Engineer: The target is a cytidyltransferase-like domain-containing protein from Candidatus Nealsonbacteria: MASIKYLADNRHKMKRLVLAGGIFDVIHIGHINYFKKAKSLGDTLAVHITEGKSFFNAKKRAAAISAIKFVDFVFIAPGDFCDKNILKKLKPDILMLNDGPDKFDCKGTVVFRKYF

The starting nanobody is: QVQLQESGGGLVAAGGSLRLSCAASGNTSSIAVMGWYRQAPGKERELVASIFSSGSTRYADSVKGRFTISRDNAKNTVYLAMASLKPEDTAVYYCAALDGFWRGGILYMSPGSEYWGQGTQVTVSS

Predicted complex (target, then binder):
Amino acid sequence: MASIKYLADNRHKMKRLVLAGGIFDVIHIGHINYFKKAKSLGDTLAVHITEGKSFFNAKKRAAAISAIKFVDFVFIAPGDFCDKNILKKLKPDILMLNDGPDKFDCKGTVVFRKYF
Amino acid sequence: QVQLQESGGGLVAAGGSLRLSCAASGNTSSIAVMGWYRQAPGKERELVASIFSSGSTRYADSVKGRFTISRDNAKNTVYLAMASLKPEDTAVYYCAALDGFWRGGILYMSPGSEYWGQGTQVTVSS
């Protein structure tokens, strides 16, 4: 796990940064495929563990995601995935939307998403 | 509704060159990334090269320095120039396109909105 401050301070080392996010309460193959695809688009994959109703607390969810080989960094932060303050601090090149059942509404991004 | 058509595959001797083409047609306005994947018999499909609508490129380590991806935006066509071909490059090569959009310098991508071609065989003989 890493802090947002650590990620921001080291942003210059990350080249093409992909940001993914979600609750990730119980890991399944859909999560692995999501991370694999996200990593394929950049040099560094950081995963935002969002707050929300879950069986496991955020620290346990983050620890599990940190063990996945495609994931370079994991951080816990309040707010929705694609929160403006996080995006301003991390300045990712790519934001990989989560199209799963627990998808998040990123204002202005719904226009191009295809759920079907 | 995006259709992808590959061409340019074939049989070539080791050390030789080929140029693959992938033409995109249909509702192409939201395509943010196009690229090439390959699948050898008994192996998983793997990324070979991709090119973003910004012009930025990515390559698998196994092809760096030998393959070049390029794009003709006016034709919605992506090319893969393959040089110094090895028998290990033998595979079916697939073109792929991913939907996305740019906002505030960030590319927003959806993993469920991807399109694939039918594939073109590349065979490199020793």

How does it sit?

Analyst: The structures and outcomes here are all computed, not measured in an assay. Numbering is sequential, without an antibody scheme. CDR3 residues L107 and M109 form backbone hydrogen bonds along the target's D93 to L97 stretch, while CDR2 meets target R16 and L41 to D43. Binder E44 and E114 form salt bridges with K36 and K37 on a target helix.

Engineer: Take F52Y+L98I. Binder F52 rests on target R16, L41 and I94, and L98 grazes L41. Does this mutant bind more tightly?

Analyst: No, predicted binding is far weaker, with no reliable pose. A hydroxyl may suit that largely greasy patch poorly, or isoleucine's branching may disturb CDR3.

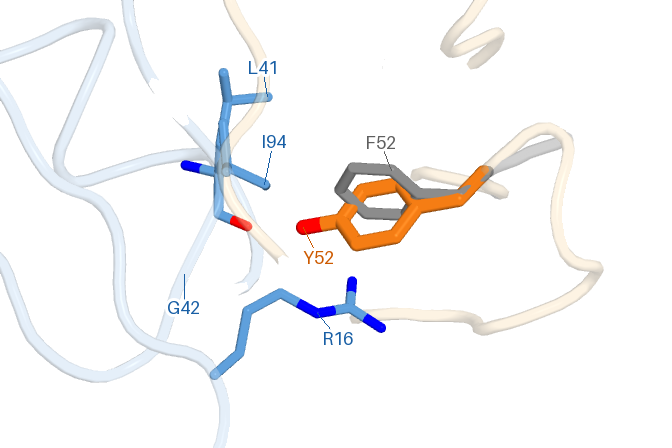
F52Y laid onto the starting pose near target R16, L41, G42 and I94, with the old side chain gray, the new orange and target residues blue. Dashes in these pictures mark polar contacts in a single prediction; a bond that most other predictions lack is treated as absent in the text.

Engineer: Binder R58 hydrogen-bonds to the backbone of target S40 and G42 and pairs with D43; E114 pairs with K37. Would R58N+E114Y disrupt binding?

Analyst: Yes, in the prediction. N58 only brushes target R16 and S40, and Y114 hardly reaches K37. Losing both salt bridges probably matters, though their shares are unknown.

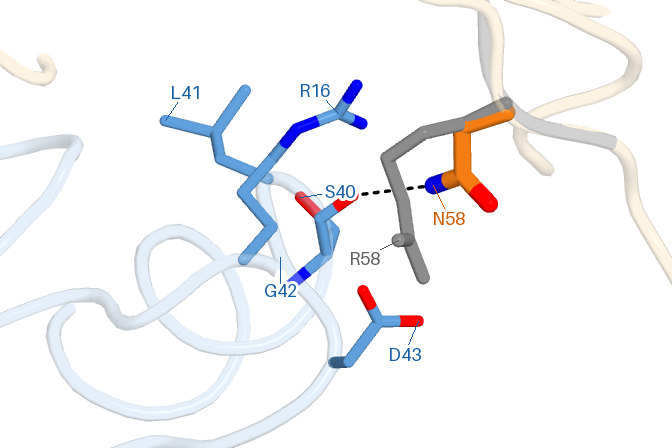
R58N beside target R16, S40, G42 and D43.

Engineer: Binder P111 lies against target Y34, M96 and D99, and G112's backbone bonds to that aspartate. Is the binder improved by P111F+G112Q?

Analyst: It appears so computationally, and this becomes the template, the design that later replacements build on. F111 touches target N33, Y34, K37 and M96, while Q112 leans on target D99. The ring plausibly fills the space between helix and strand better, but neither replacement is isolated.

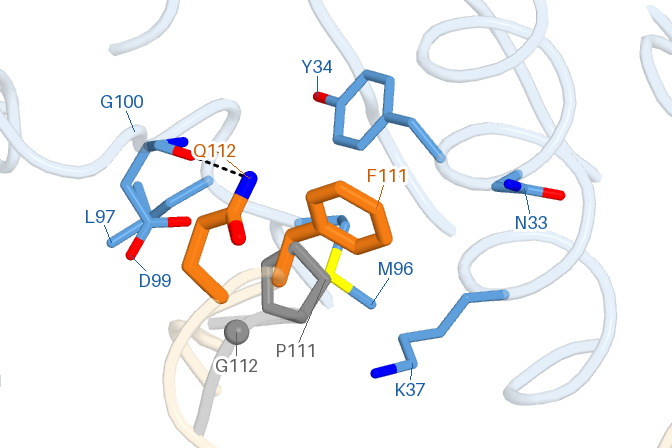
P111F+G112Q among target N33, Y34, K37, M96 and D99.

Engineer: Binder G100 has no steady contact, and F101 touches target T109. Does G100Y+F101V bind more tightly than the template?

Analyst: No, it is modelled as much weaker. V101 meets target F104, which Y100 barely reaches, and binder E44 loses its salt bridge. The loop may need glycine's flexibility, phenylalanine's bulk, or both.

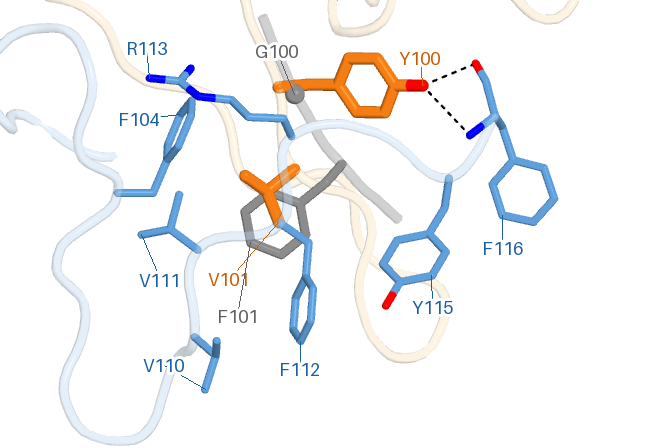
G100Y+F101V near target F104, V111 and F112.

Engineer: Would I106M+S110A disrupt binding? Binder I106 nestles against target L87, P92 and I94, and S110 hydrogen-bonds to target D99.

Analyst: Yes, predicted binding drops. M106 keeps L87 and P92 but loses I94, and alanine has no hydroxyl for the hydrogen bond. Either loss could be responsible.

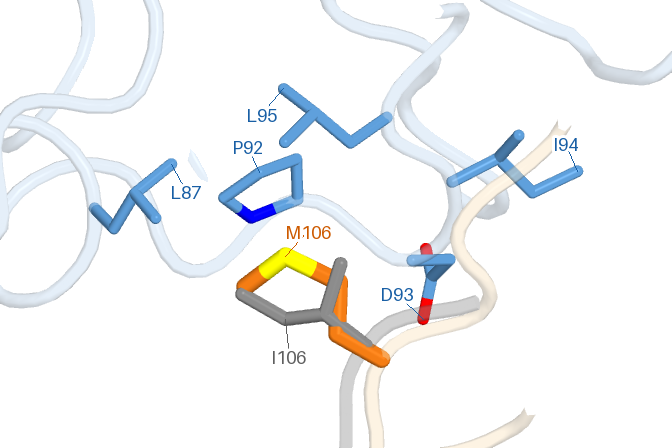
I106M beside target L87, P92 and I94.

Engineer: The binder's own D99 has no steady partner, while F111 touches target N33, Y34, K37 and M96. Does D99E+F111M improve the design?

Analyst: Apparently not; the prediction hardly moves. E99 stays unengaged and M111 reaches the same four residues, suggesting that a long, flexible hydrophobic chain can stand in for the ring.

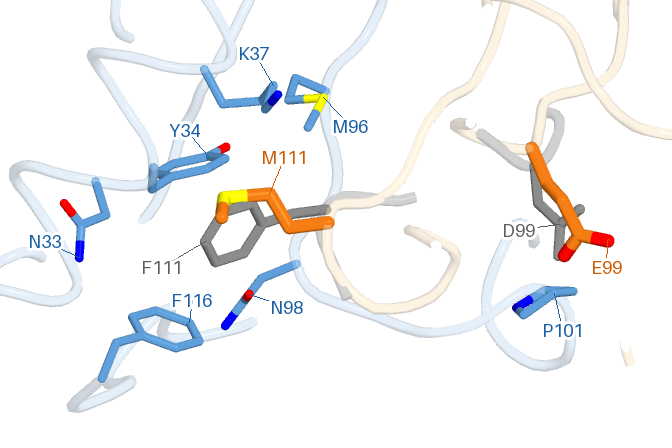
D99E+F111M with target N33, Y34, K37 and M96.

Engineer: Now F111M+S113N, changing that ring along with a binder serine that lacks a steady contact. Is binding tighter?

Analyst: No, computed binding is essentially unchanged. M111 again covers the ring's partners, and N113 finds none, which likely explains the tolerance.

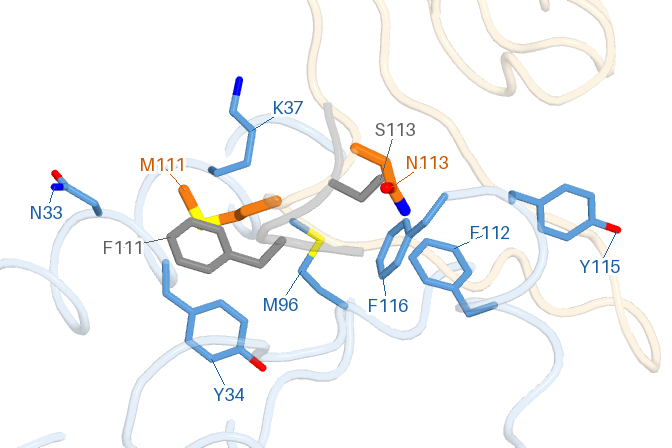
F111M+S113N near target N33, Y34, K37 and M96.

Engineer: Would I106L+F111L disrupt binding? I106 still rests on target L87, P92 and I94, and F111 spans helix and strand.

Analyst: Yes, severely, by prediction. L106 trades target L87 for D93 and L95, while L111 keeps only Y34 and M96. Leucine may lack the reach of phenylalanine or methionine at 111, but the shift at 106 could matter too.

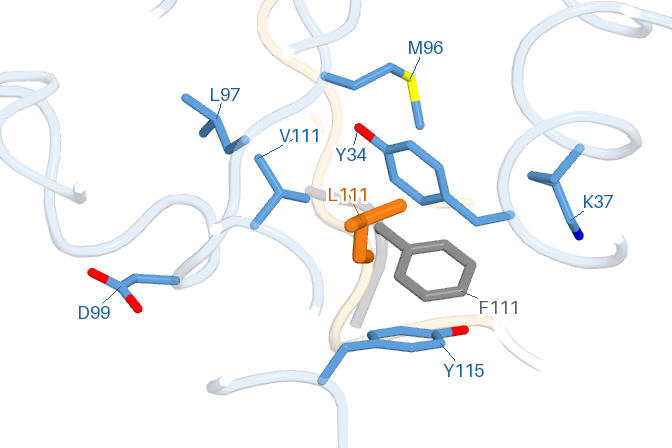
F111L near target Y34, K37 and M96.

Engineer: Is the binder improved by S113E alone, at that unengaged serine?

Analyst: It appears not; modelled binding stays about level. E113 only skims target D99 and forms no salt bridge, so its charge seems to add little.

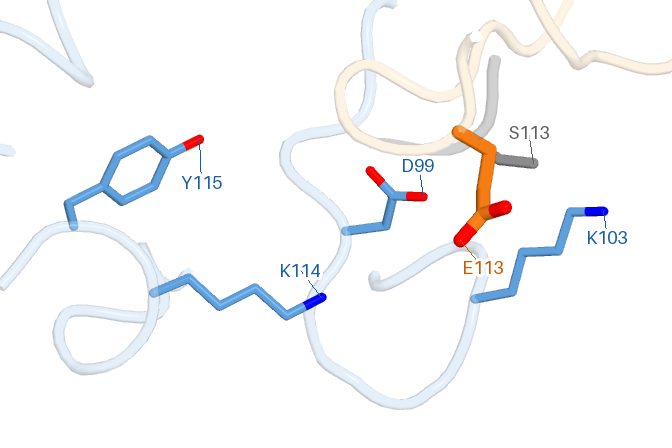
S113E near target D99, K103 and K114.

Engineer: Does G100D, replacing the binder glycine with no steady contact, give tighter binding?

Analyst: No, predicted binding falls sharply and no trustworthy pose emerges. Contacts cannot explain this. Since both mutants at 100 fare badly, I suspect the loop needs a backbone shape or tight clearance that favors glycine.

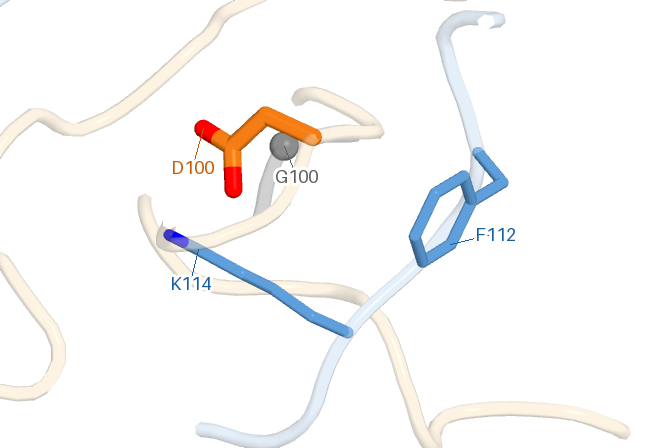
G100D near target F112 and K114.

Engineer: Binder Y108 lies on target L95 and L97, and S110 bonds to target D99. Would Y108F+S110V disrupt binding?

Analyst: Yes, binding is expected to weaken. F108 keeps L95 but exchanges L97 for C106, and V110 scarcely touches the target. Both replacements remove a hydroxyl; the lost hydrogen bond or the altered ring packing could be the cause.

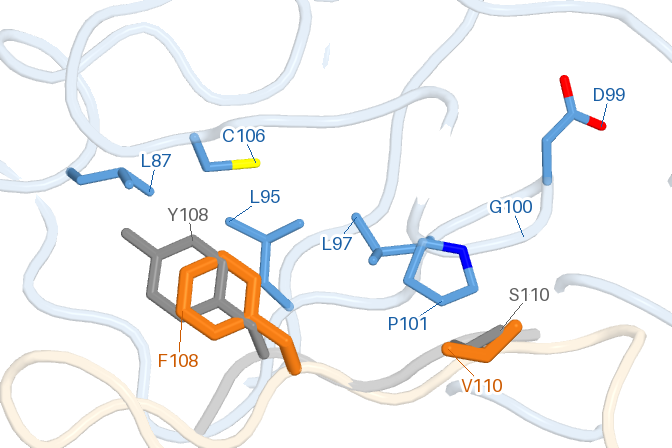
Y108F+S110V beside target L95, L97, D99 and C106.

Engineer: Binder M109 contacts target L41, I94 and M96, with backbone bonds to L95 and L97. Does M109L improve the binder?

Analyst: The prediction says so, and it joins the template. L109 keeps the backbone bonds and the packing on I94 and M96, though it leaves L41. Binder Y37 gains a hydrogen bond to target K37, but so do several weaker mutants. Perhaps the less flexible leucine fits this hydrophobic spot more neatly.

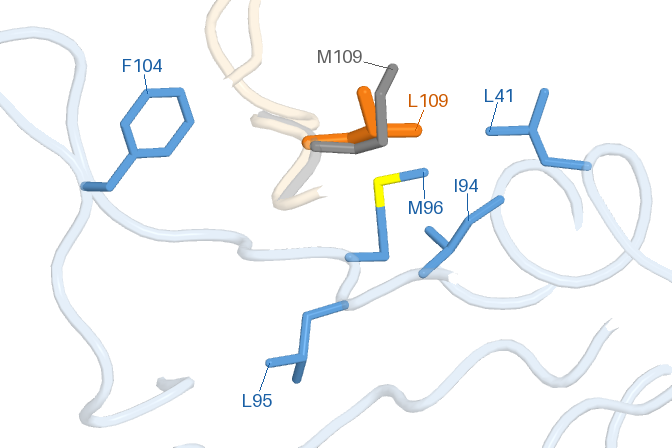
M109L among target L41, I94, L95 and M96.

Engineer: Next is L109Y, replacing that leucine on target I94 and M96. Does it bind more tightly?

Analyst: No, it is predicted to be far weaker. Y109 keeps the backbone bonds but swaps target I94 for L41, and binder F111 and Q112 lose hydrogen bonds to target L97 and N98. The bulky ring probably displaces the neighboring loop.

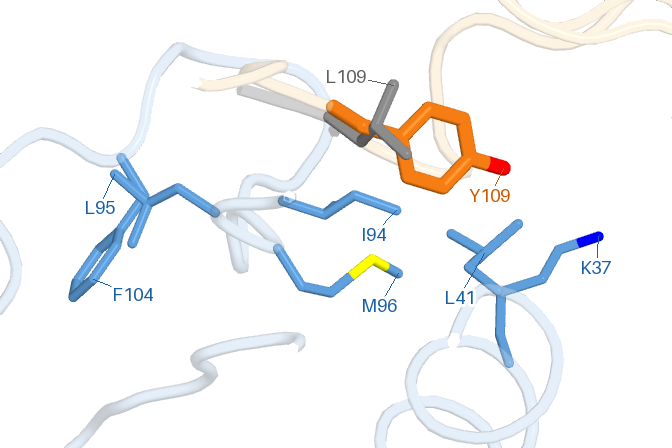
L109Y among target L41, I94, L95 and M96.

Engineer: Binder F111 packs between helix and strand with a backbone bond to target L97, and E114 pairs with target K37. Would F111M+E114K disrupt binding?

Analyst: Yes, heavily in the model. The pose shifts, M111 loses N33 and the L97 bond, and K114 sits close to target K37. Methionine is tolerated on the earlier template, so repulsion between the lysines is the likelier cause.

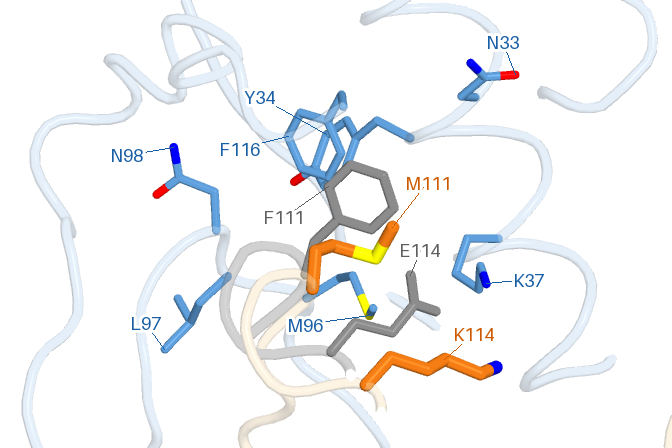
F111M+E114K near target N33, Y34, K37 and L97.

Engineer: Is the binder improved by Y108L, where the tyrosine covers target L95 and L97?

Analyst: It appears not; computed binding worsens. L108 holds only L95. The phenylalanine mutant also loses L97, which suggests that tyrosine's full shape helps it span both leucines.

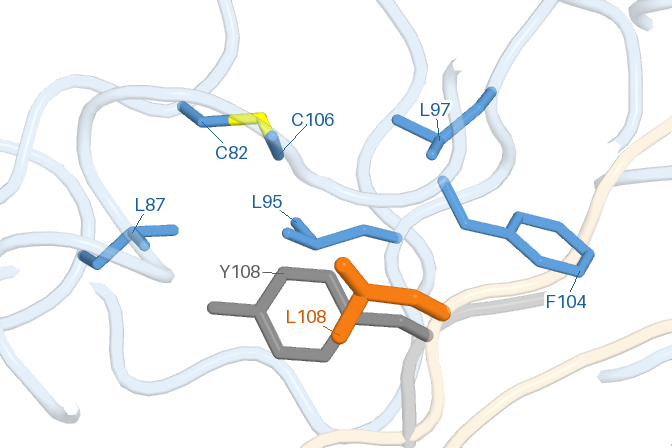
Y108L beside target L95, L97 and C106.

Engineer: Binder V33 grazes target L41, and binder D99 grazes target F104. Does V33W+D99Y bind more tightly?

Analyst: Yes, it is predicted to, and both replacements are kept. W33 packs against target K37 and L41, while Y99 just brushes P101 and binder L109 loses M96. Tryptophan's broad ring covering the helix is a plausible reason, but its effect is not isolated.

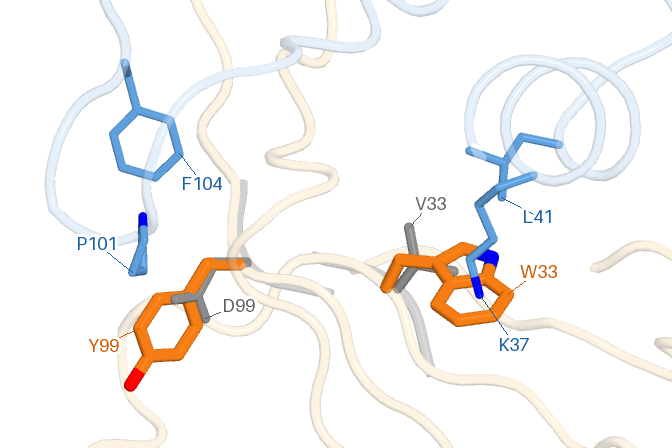
V33W+D99Y with target K37, L41, P101 and F104.

Engineer: Which design is best overall?

Analyst: That one, carrying V33W+D99Y+M109L+P111F+G112Q. It is predicted to bind far better than the start, with a confidently modelled interface: QVQLQESGGGLVAAGGSLRLSCAASGNTSSIAWMGWYRQAPGKERELVASIFSSGSTRYADSVKGRFTISRDNAKNTVYLAMASLKPEDTAVYYCAALYGFWRGGILYLSFQSEYWGQGTQVTVSS

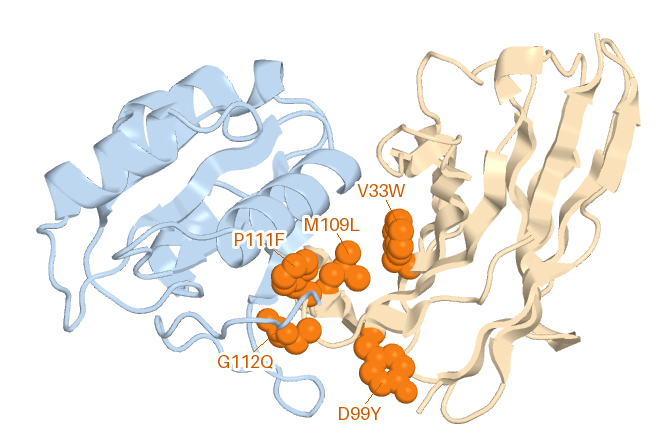
The final complex, with the target pale blue, the binder pale orange and side chains that differ from the start as orange spheres.

Engineer: So what does this target want from a binder?

Analyst: The predictions favor a CDR3 whose backbone at 107, 109 and 111 bonds along target D93 to L97, flanked by well-fitted hydrophobic side chains. That means isoleucine at binder 106, tyrosine at 108, leucine at 109, and phenylalanine at 111, where methionine can be tolerated. On the target helix, they favor tryptophan at binder 33 and acids at 44 and 114 facing K36 and K37.

They also support keeping binder F52, R58 and S110 and adopting Y99 and Q112, although the evidence for these, as for 33, 106, 111 and 114, comes from paired replacements. Binder 113 looks permissive. Avoid replacing G100, putting a bulky ring at 109, shortening 108, or placing a positive charge opposite target K37.